The target is a bacterial GIY-YIG nuclease family protein, possibly a single domain of it.

Target sequence: MDAEIADYIASVILLAKATFHSVQHSTDSTPKRSILRLEAGYGSYRVLVTELFSDNRRRKYRYYLLQDNYVEAGFDNSPDPRAIRLKYGSIGQAHVGELIPHLHQVDKTELTLTDEIVFQAFVQWLQENYPTPS

Starting nanobody, numbered sequentially along the chain: QVQLVESGGGLVQAGDSLRLSCAASGLRVRIFNMGWFRQAPGREREFVASIQPNGTTNYGTDSVKGRFAISRDNAKNTMYLQMNSLKPEDTAVYYCAAVRLPPSGKPEFYWGQGTQVTVSS

Predicted complex (target, then binder):
Amino acid sequence: MDAEIADYIASVILLAKATFHSVQHSTDSTPKRSILRLEAGYGSYRVLVTELFSDNRRRKYRYYLLQDNYVEAGFDNSPDPRAIRLKYGSIGQAHVGELIPHLHQVDKTELTLTDEIVFQAFVQWLQENYPTPS
Amino acid sequence: QVQLVESGGGLVQAGDSLRLSCAASGLRVRIFNMGWFRQAPGREREFVASIQPNGTTNYGTDSVKGRFAISRDNAKNTMYLQMNSLKPEDTAVYYCAAVRLPPSGKPEFYWGQGTQVTVSS
């Protein structure tokens, strides 16, 4: 694993354990990819975190806040035709598979474009919009 | 300038104990979430232990739980890792880390340079 990626993954784990409760995580690395999966509690919500770094340093992330099985918010950059349409005005094959940062809300029925974010930004956003800890 | 400096590493025998220290300057350990990570050659960096400002501790794997204890001394601005009943598989470079998310402003992350622990069989 690249040292920069290892440092980032470690910082995600440390910040999650400082912010959330009941944190469980796993890491998996091969020469071609590194992945962190983490699940935790945040007040009455569940938090699901994925960080994936592929062979060409392409980064995919998913930060989901759930109430039961309802998606309150889901930041991710996975390929999505709706994100392509919002960014480029059409779906066209030129952009298929492109990683476009976006936010899911209302149980994934609403999608808006975002800047690319890192885990620390998600935690800050979460504490600002869903203040639950005391 | 923030600096985290690990010390206390070395070569020991299986069954021995070591105490690692992480001396901080430019930040106060009292208000940071402090942690230890380790990395053996050819392996991923692994979470070992953490301590929050309120004193809550967390440990990584069952193999370190009960053998390792994290603590801090706020007056000395230093964090510790007591390692007992050391095994050859504990051989690694041990890294000190500090993280804080202030109420306003950017997240703060800091890493030490590491200290080598080698446990011979």

All structures and binding effects described here are predicted by computation, and none has been measured in the laboratory.

The first variant is G35D, in CDR1, where the binder's Gly35 only grazes the target's helical residue Leu14. Predicted affinity decreases sharply, and the starting sequence remains the working design. The variant has no reliable binding pose, so its contacts cannot be read. A likely explanation is that aspartate puts both bulk and charge beside a hydrophobic side chain, where a carboxylate would give up water and find little to pair with.

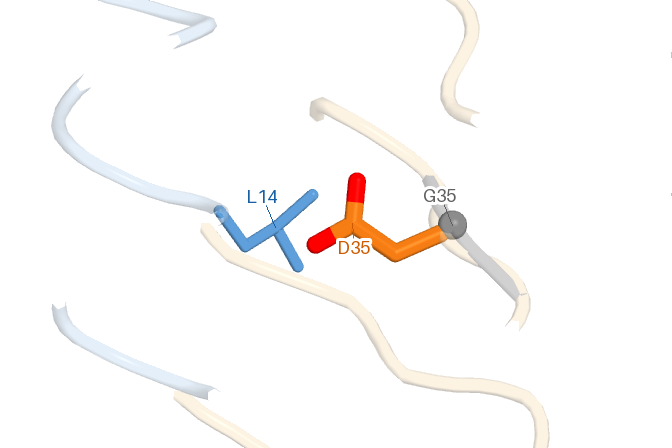
G35D laid onto the earlier design's pose beside target Leu14, with the old side chain gray, the new one orange and target residues blue. Here and below, any dashes link polar atoms that lie close in one sampled model; the description keeps to bonds found in a majority of the models.

L101T changes a CDR3 leucine that rests against Val123 and Gln124, on a helix near the target's C-terminus. The replacement is computed to be unfavorable, and Leu101 stays. Again no dependable pose emerges. Threonine is shorter and more polar than leucine, so it probably cannot provide the same nonpolar cover for Val123.

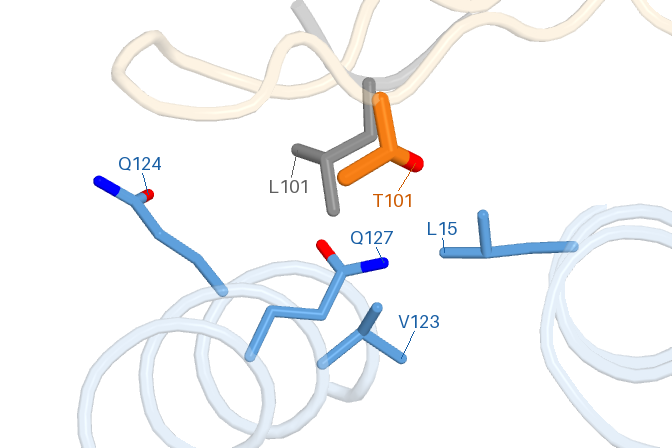
L101T with target Leu15, Val123, Gln124 and Gln127.

Next door in CDR3, P102L replaces a proline that has no consistent contact with the target. Computed binding is essentially unchanged, and the replacement is not adopted. Leu102 finds no lasting partner either, while the binder's Leu101 loses touch with target Val123. In this setting the side chain seems to contribute little to the interface.

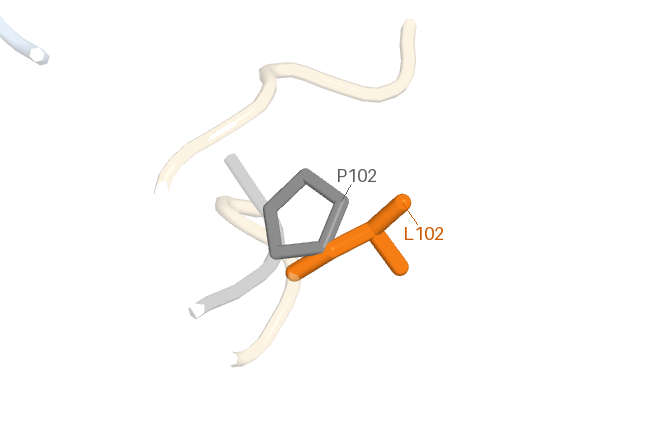
P102L, with no target residue near enough to be drawn.

P107L replaces another CDR3 proline, this one lying against the target's Gln120. Predicted affinity increases greatly, and the variant becomes the working design. Leu107 keeps the contact with Gln120, and the binder's Leu101 now also reaches target Leu15 and Gln120. In the framework, Glu44 loses its packing against target Thr27, and Arg45 loses its salt bridge to target Asp7. Exchanging a rigid ring for a longer, flexible hydrophobic side chain may let CDR3 settle more closely across the two target helices, which apparently outweighs the lost ion pair.

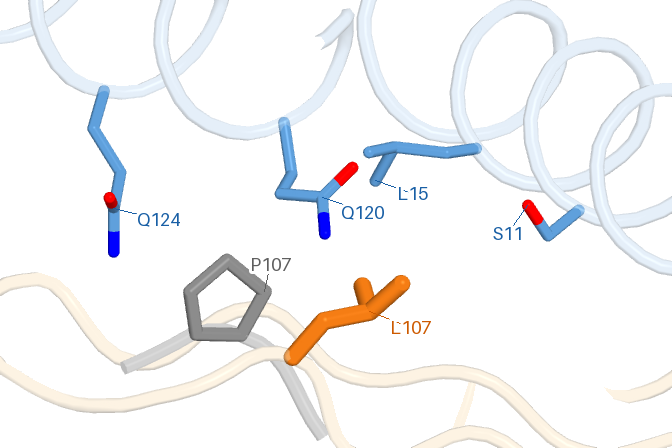
P107L with target Ser11, Leu15, Gln120 and Gln124.

Q52N/N58S/G105A alters two CDR2 residues and one in CDR3. In the working design, Gln52 hydrogen-bonds to the backbone of target Lys17 and lies against Ala18, Asn58 leans on Lys17, and the backbone of Gly105 hydrogen-bonds to target Gln124. The variant ranks lower and is set aside. Asn52 bonds to the backbone of Ala18 instead, Ser58 still touches Lys17, and Ala105 has no persistent contact. The binder's Leu107 picks up target Ser11, but its Glu44 loses packing and a backbone hydrogen bond with target Ser29. The lost hydrogen bonds could account for the decline, though no single replacement can be blamed.

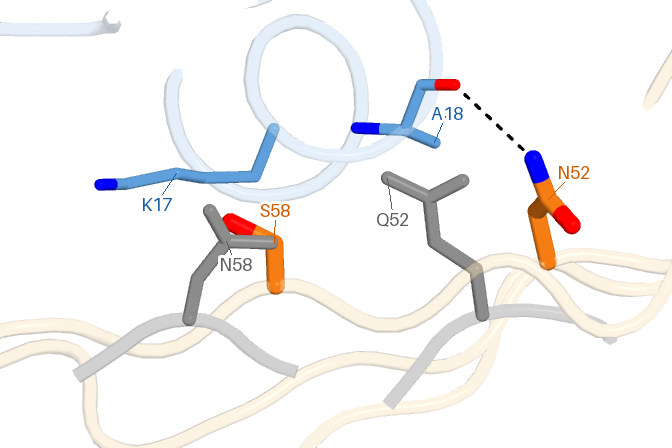
Q52N and N58S with target Lys17 and Ala18.

Q52N/P102L/G105A starts from the same Gln52 and Gly105 contacts and also replaces Pro102, which at this stage just brushes target Gln124. Computed binding goes up, and all three replacements enter the working design. Ala105 keeps the backbone hydrogen bond to Gln124 and adds packing against target Ala121 and Gln124. Asn52 sits against target Ala18, and the binder's Asn58 takes over hydrogen bonding to the Lys17 backbone. Leu102 remains marginal, and Leu101 loses target Leu15.

This variant shares Q52N and G105A with the previous one, so the difference between them lies in keeping Asn58, adding Leu102, or both. Plausibly the shorter residue at 52 works when Asn58 is there to bond to Lys17, while alanine's methyl group fills a small gap against the target helix. The gain still belongs to the combination.

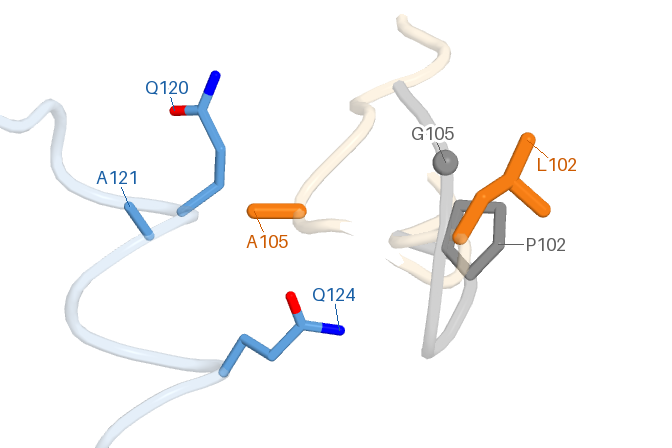
G105A and P102L with target Gln120, Ala121 and Gln124, the old binder laid onto the new pose.

A97H falls at the base of CDR3, where the binder's Ala97 makes only glancing contact with target Leu14. The replacement is computed to be strongly unfavorable, so Ala97 is retained. No pose can be assigned with confidence. As at position 35, the slight contact probably does not signal spare room, and an imidazole ring may keep the target helix from lying against the nanobody.

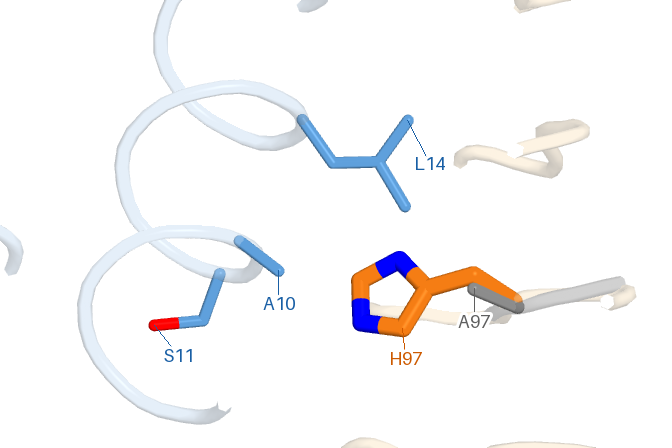
A97H laid onto the earlier design's pose, with target Ala10, Ser11 and Leu14.

L107Y puts an aromatic ring in place of the binder leucine that sits against target Gln120. Predicted affinity decreases, and the working design keeps Leu107. Tyr107 still meets Gln120, and the binder's Val99 gains target Leu15, but Ala105 no longer packs against target Gln124. The larger, stiffer side chain may nudge the neighboring part of the loop off the helix. Of the three residues tried here, leucine appears to be the best fit.

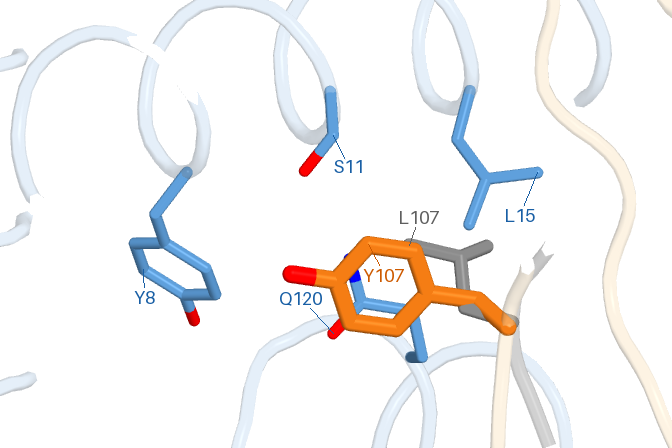
L107Y with target Tyr8, Ser11, Leu15 and Gln120.

N33D/S104R/L107Y pairs that tyrosine with two charged replacements. Beforehand, Asn33 in CDR1 rests on target Ala18, Ser104 in CDR3 is only just in reach of target Gln124, and Leu107 lies on Gln120. Computed binding goes down steeply, and none of the three is kept. Each new residue touches the same partner as its predecessor. Elsewhere in the binder, Leu101 regains target Leu15, but Asn52 loses Ala18, and both Leu101 and Ala105 lose their packing on Gln124. The drop exceeds that of L107Y alone, suggesting an added cost from Asp33, Arg104 or both, perhaps because neither charge finds a countercharge.

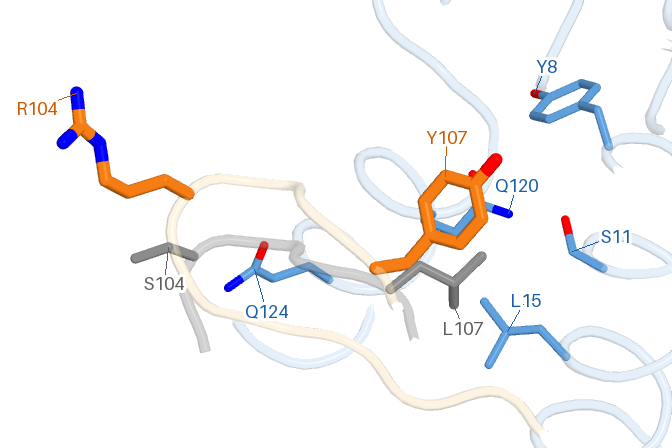
L107Y and S104R with target Tyr8, Ser11, Leu15, Gln120 and Gln124.

Y59E replaces a CDR2 tyrosine that skims the target's Lys17. The variant ranks about level with the working design, which keeps Tyr59. Glu59 is just as peripheral and forms no salt bridge with the lysine. An opposite charge nearby seems to offer little unless the two groups actually meet.

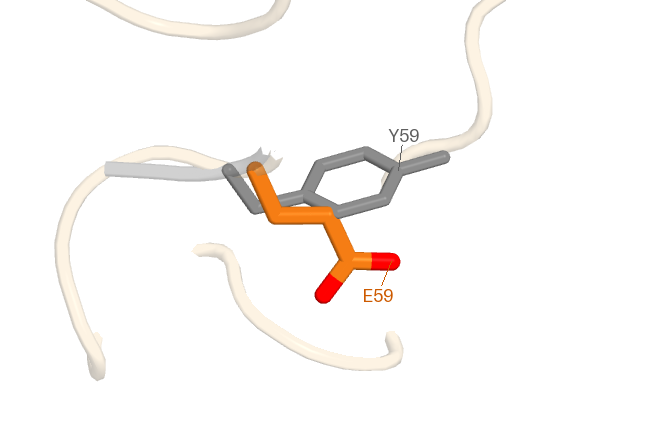
Y59E, with no target residue close enough to be shown.

V99L lengthens a CDR3 side chain that presses on target Leu14. The replacement is computed to be favorable and joins the working design. Leu99 spans Ser11, Leu14 and Leu15 of the target helix. Around it, the binder's Leu101 recovers target Leu15, Asn52 hydrogen-bonds to the backbone of Ala18, and the backbone of Leu102 bonds to Gln124. The framework gives up Phe37's contact with target Ile13 and Glu44's hydrogen bonds to target Thr27 and the Ser29 backbone. One extra carbon probably fills the space over the target's paired leucines while remaining flexible enough to fit.

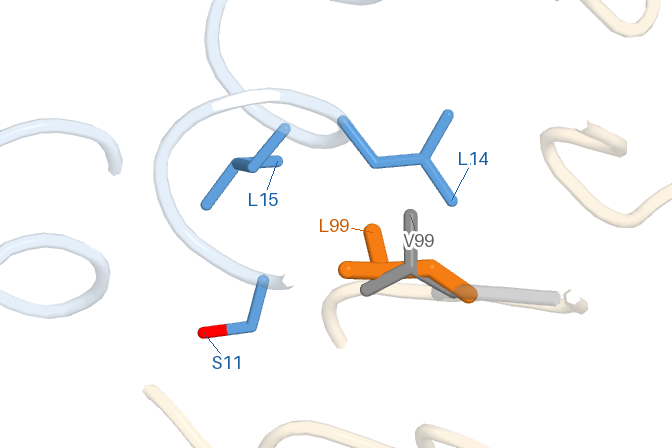
V99L with target Ser11, Leu14 and Leu15.

L99F/P103H/A105H introduces three aromatic rings into CDR3. In the working design, Leu99 covers target Ser11, Leu14 and Leu15, and Pro103 lightly touches Gln124. Ala105 nestles against target Gln120 and Ala121, with a backbone hydrogen bond to Gln124. The variant ranks far lower and is dropped. It docks in a different pose, with Phe99 against target Tyr8, Val118 and Gln120, and His103 without a regular partner. His105 lies along target Asn56 to Arg59, bonding to the backbones of Arg57 and Arg58. The enlarged loop likely no longer fits the original site, although the three replacements cannot be separated.

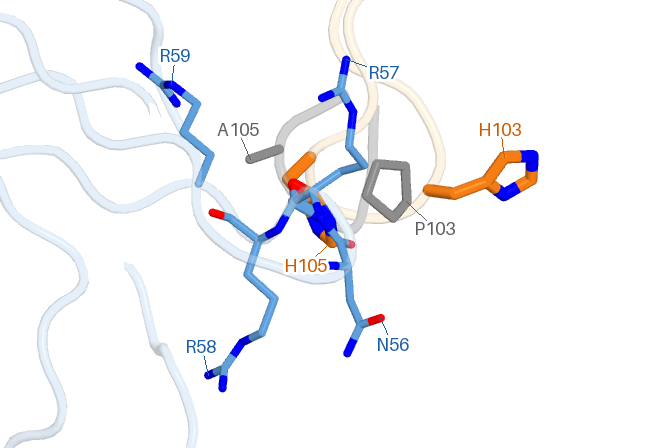
A105H and P103H with target Asn56, Arg57, Arg58 and Arg59, the old binder laid onto the new pose.

F109S removes a CDR3 ring that lies over target Ala10 and Ser11. Computed binding goes down, so Phe109 stays. Ser109 makes no stable contact. The binder's Glu44 also loses target Met1, Asn52 loses its bond to the Ala18 backbone, and Ala105 leaves Gln120. The salt bridge from binder Arg45 to target Asp7 returns without making up the difference. Small residues on a helix leave a shallow surface that a phenyl ring can cover, and serine is probably too short to do so.

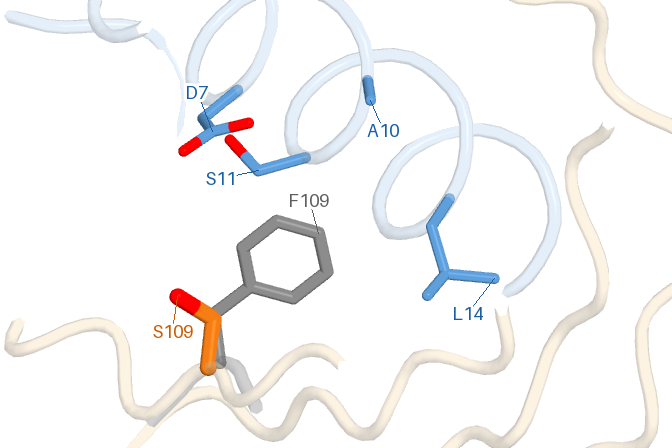
F109S with target Asp7, Ala10, Ser11 and Leu14.

L99Y is a single replacement of the binder leucine covering target Ser11, Leu14 and Leu15. Predicted affinity decreases markedly, and Leu99 is kept. The variant yields no trustworthy pose. Together with the results for valine and leucine, this suggests a hydrophobic space of limited size, too tight for a rigid ring with a polar hydroxyl. The variant containing Phe99 is consistent with that reading.

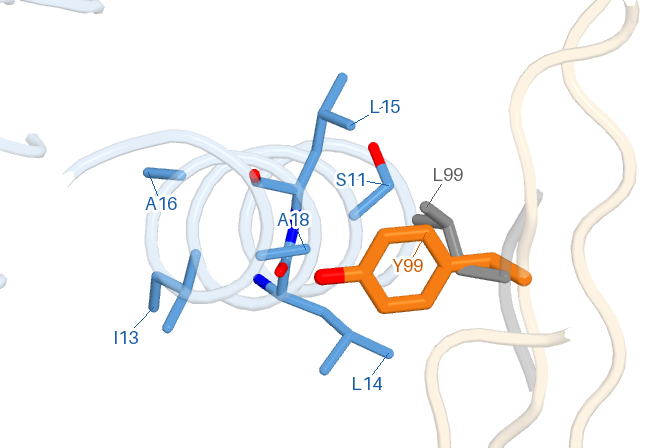
L99Y laid onto the earlier design's pose, with target Ser11, Ile13, Leu14, Leu15, Ala16 and Ala18.

F109R swaps the binder's ring over target Ala10 and Ser11 for a long, positively charged side chain. This variant ranks lower, leaving the working design as it is. Arg109 lies against target Asp7 and hydrogen-bonds to Ser11, and the binder's Glu44 regains its bond to target Thr27. However, Asn52 loses its bond to the Ala18 backbone, Leu101 loses Leu15, and Ala105 loses Gln120. Since both a short and a long polar residue fall short, the position seems to need the flat, nonpolar surface of phenylalanine.

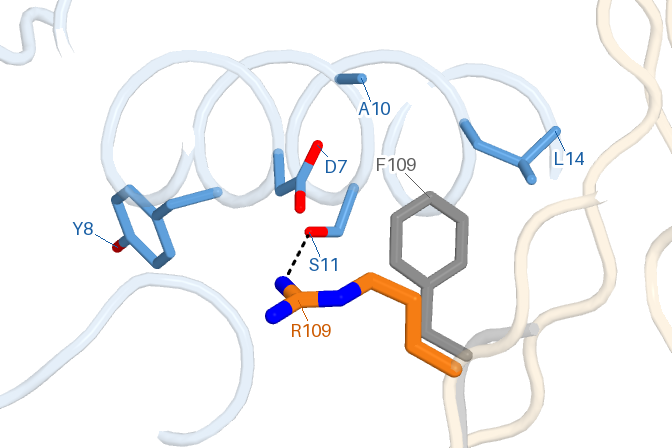
F109R with target Asp7, Tyr8, Ala10, Ser11 and Leu14.

N58F replaces the CDR2 asparagine that leans on target Lys17 and hydrogen-bonds to its backbone. The replacement is computed to be highly unfavorable, and Asn58 remains. Phe58 still touches Lys17, but its side chain cannot make the hydrogen bond. The binder's Asn52 also loses its bond to target Ala18, and the backbones of Leu102 and Ser104 lose theirs to target Gln124. The amide probably anchors this end of the helix, and a bulky ring may shift the binder enough to disturb CDR3 as well.

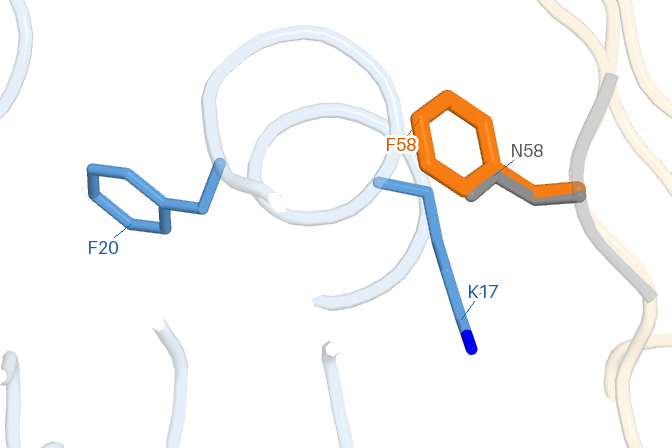
N58F with target Lys17 and Phe20.

The best design overall carries Q52N/V99L/P102L/G105A/P107L. It ranks far higher than the starting nanobody, and its interface is predicted with confidence.

Final sequence: QVQLVESGGGLVQAGDSLRLSCAASGLRVRIFNMGWFRQAPGREREFVASINPNGTTNYGTDSVKGRFAISRDNAKNTMYLQMNSLKPEDTAVYYCAALRLLPSAKLEFYWGQGTQVTVSS

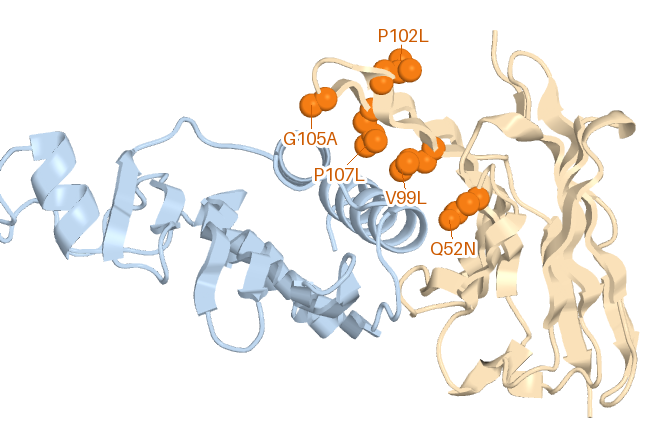
The whole final complex, with the target pale blue, the binder pale orange and the side chains that differ from the start as orange spheres.

For this target, the predictions favor a binder that lays fitted hydrophobic side chains across two helices, one running through Asp7 to Ala18 and the other through Gln120 to Gln124. In CDR3, that means Leu99 over target Ser11, Leu14 and Leu15, Leu101 reaching Leu15, Gln120 and Val123, Leu107 on Gln120, and Phe109 over Ala10 and Ser11. The binder's Phe37, Phe47 and Trp111 extend this cover from the framework, though they are untested.

At the edges, the predictions favor compact residues and hydrogen bonds involving backbone. The binder's Asn58 and Asn52 bond to the main chain of target Lys17 and Ala18, while the backbone at binder positions 102, 104 and 105 holds target Gln124. Asn52, Leu102 and Ala105 are supported only as a set.

The changes to avoid are bulk or charge at binder positions 35 and 97 beside target Leu14, tyrosine at 99 or 107, phenylalanine at 58, polar residues at 101 or 109, and several added rings in CDR3 at once. None of the variants that add a charge improves computed binding, and the salt bridge to target Asp7 appears to matter less than close packing on the helices.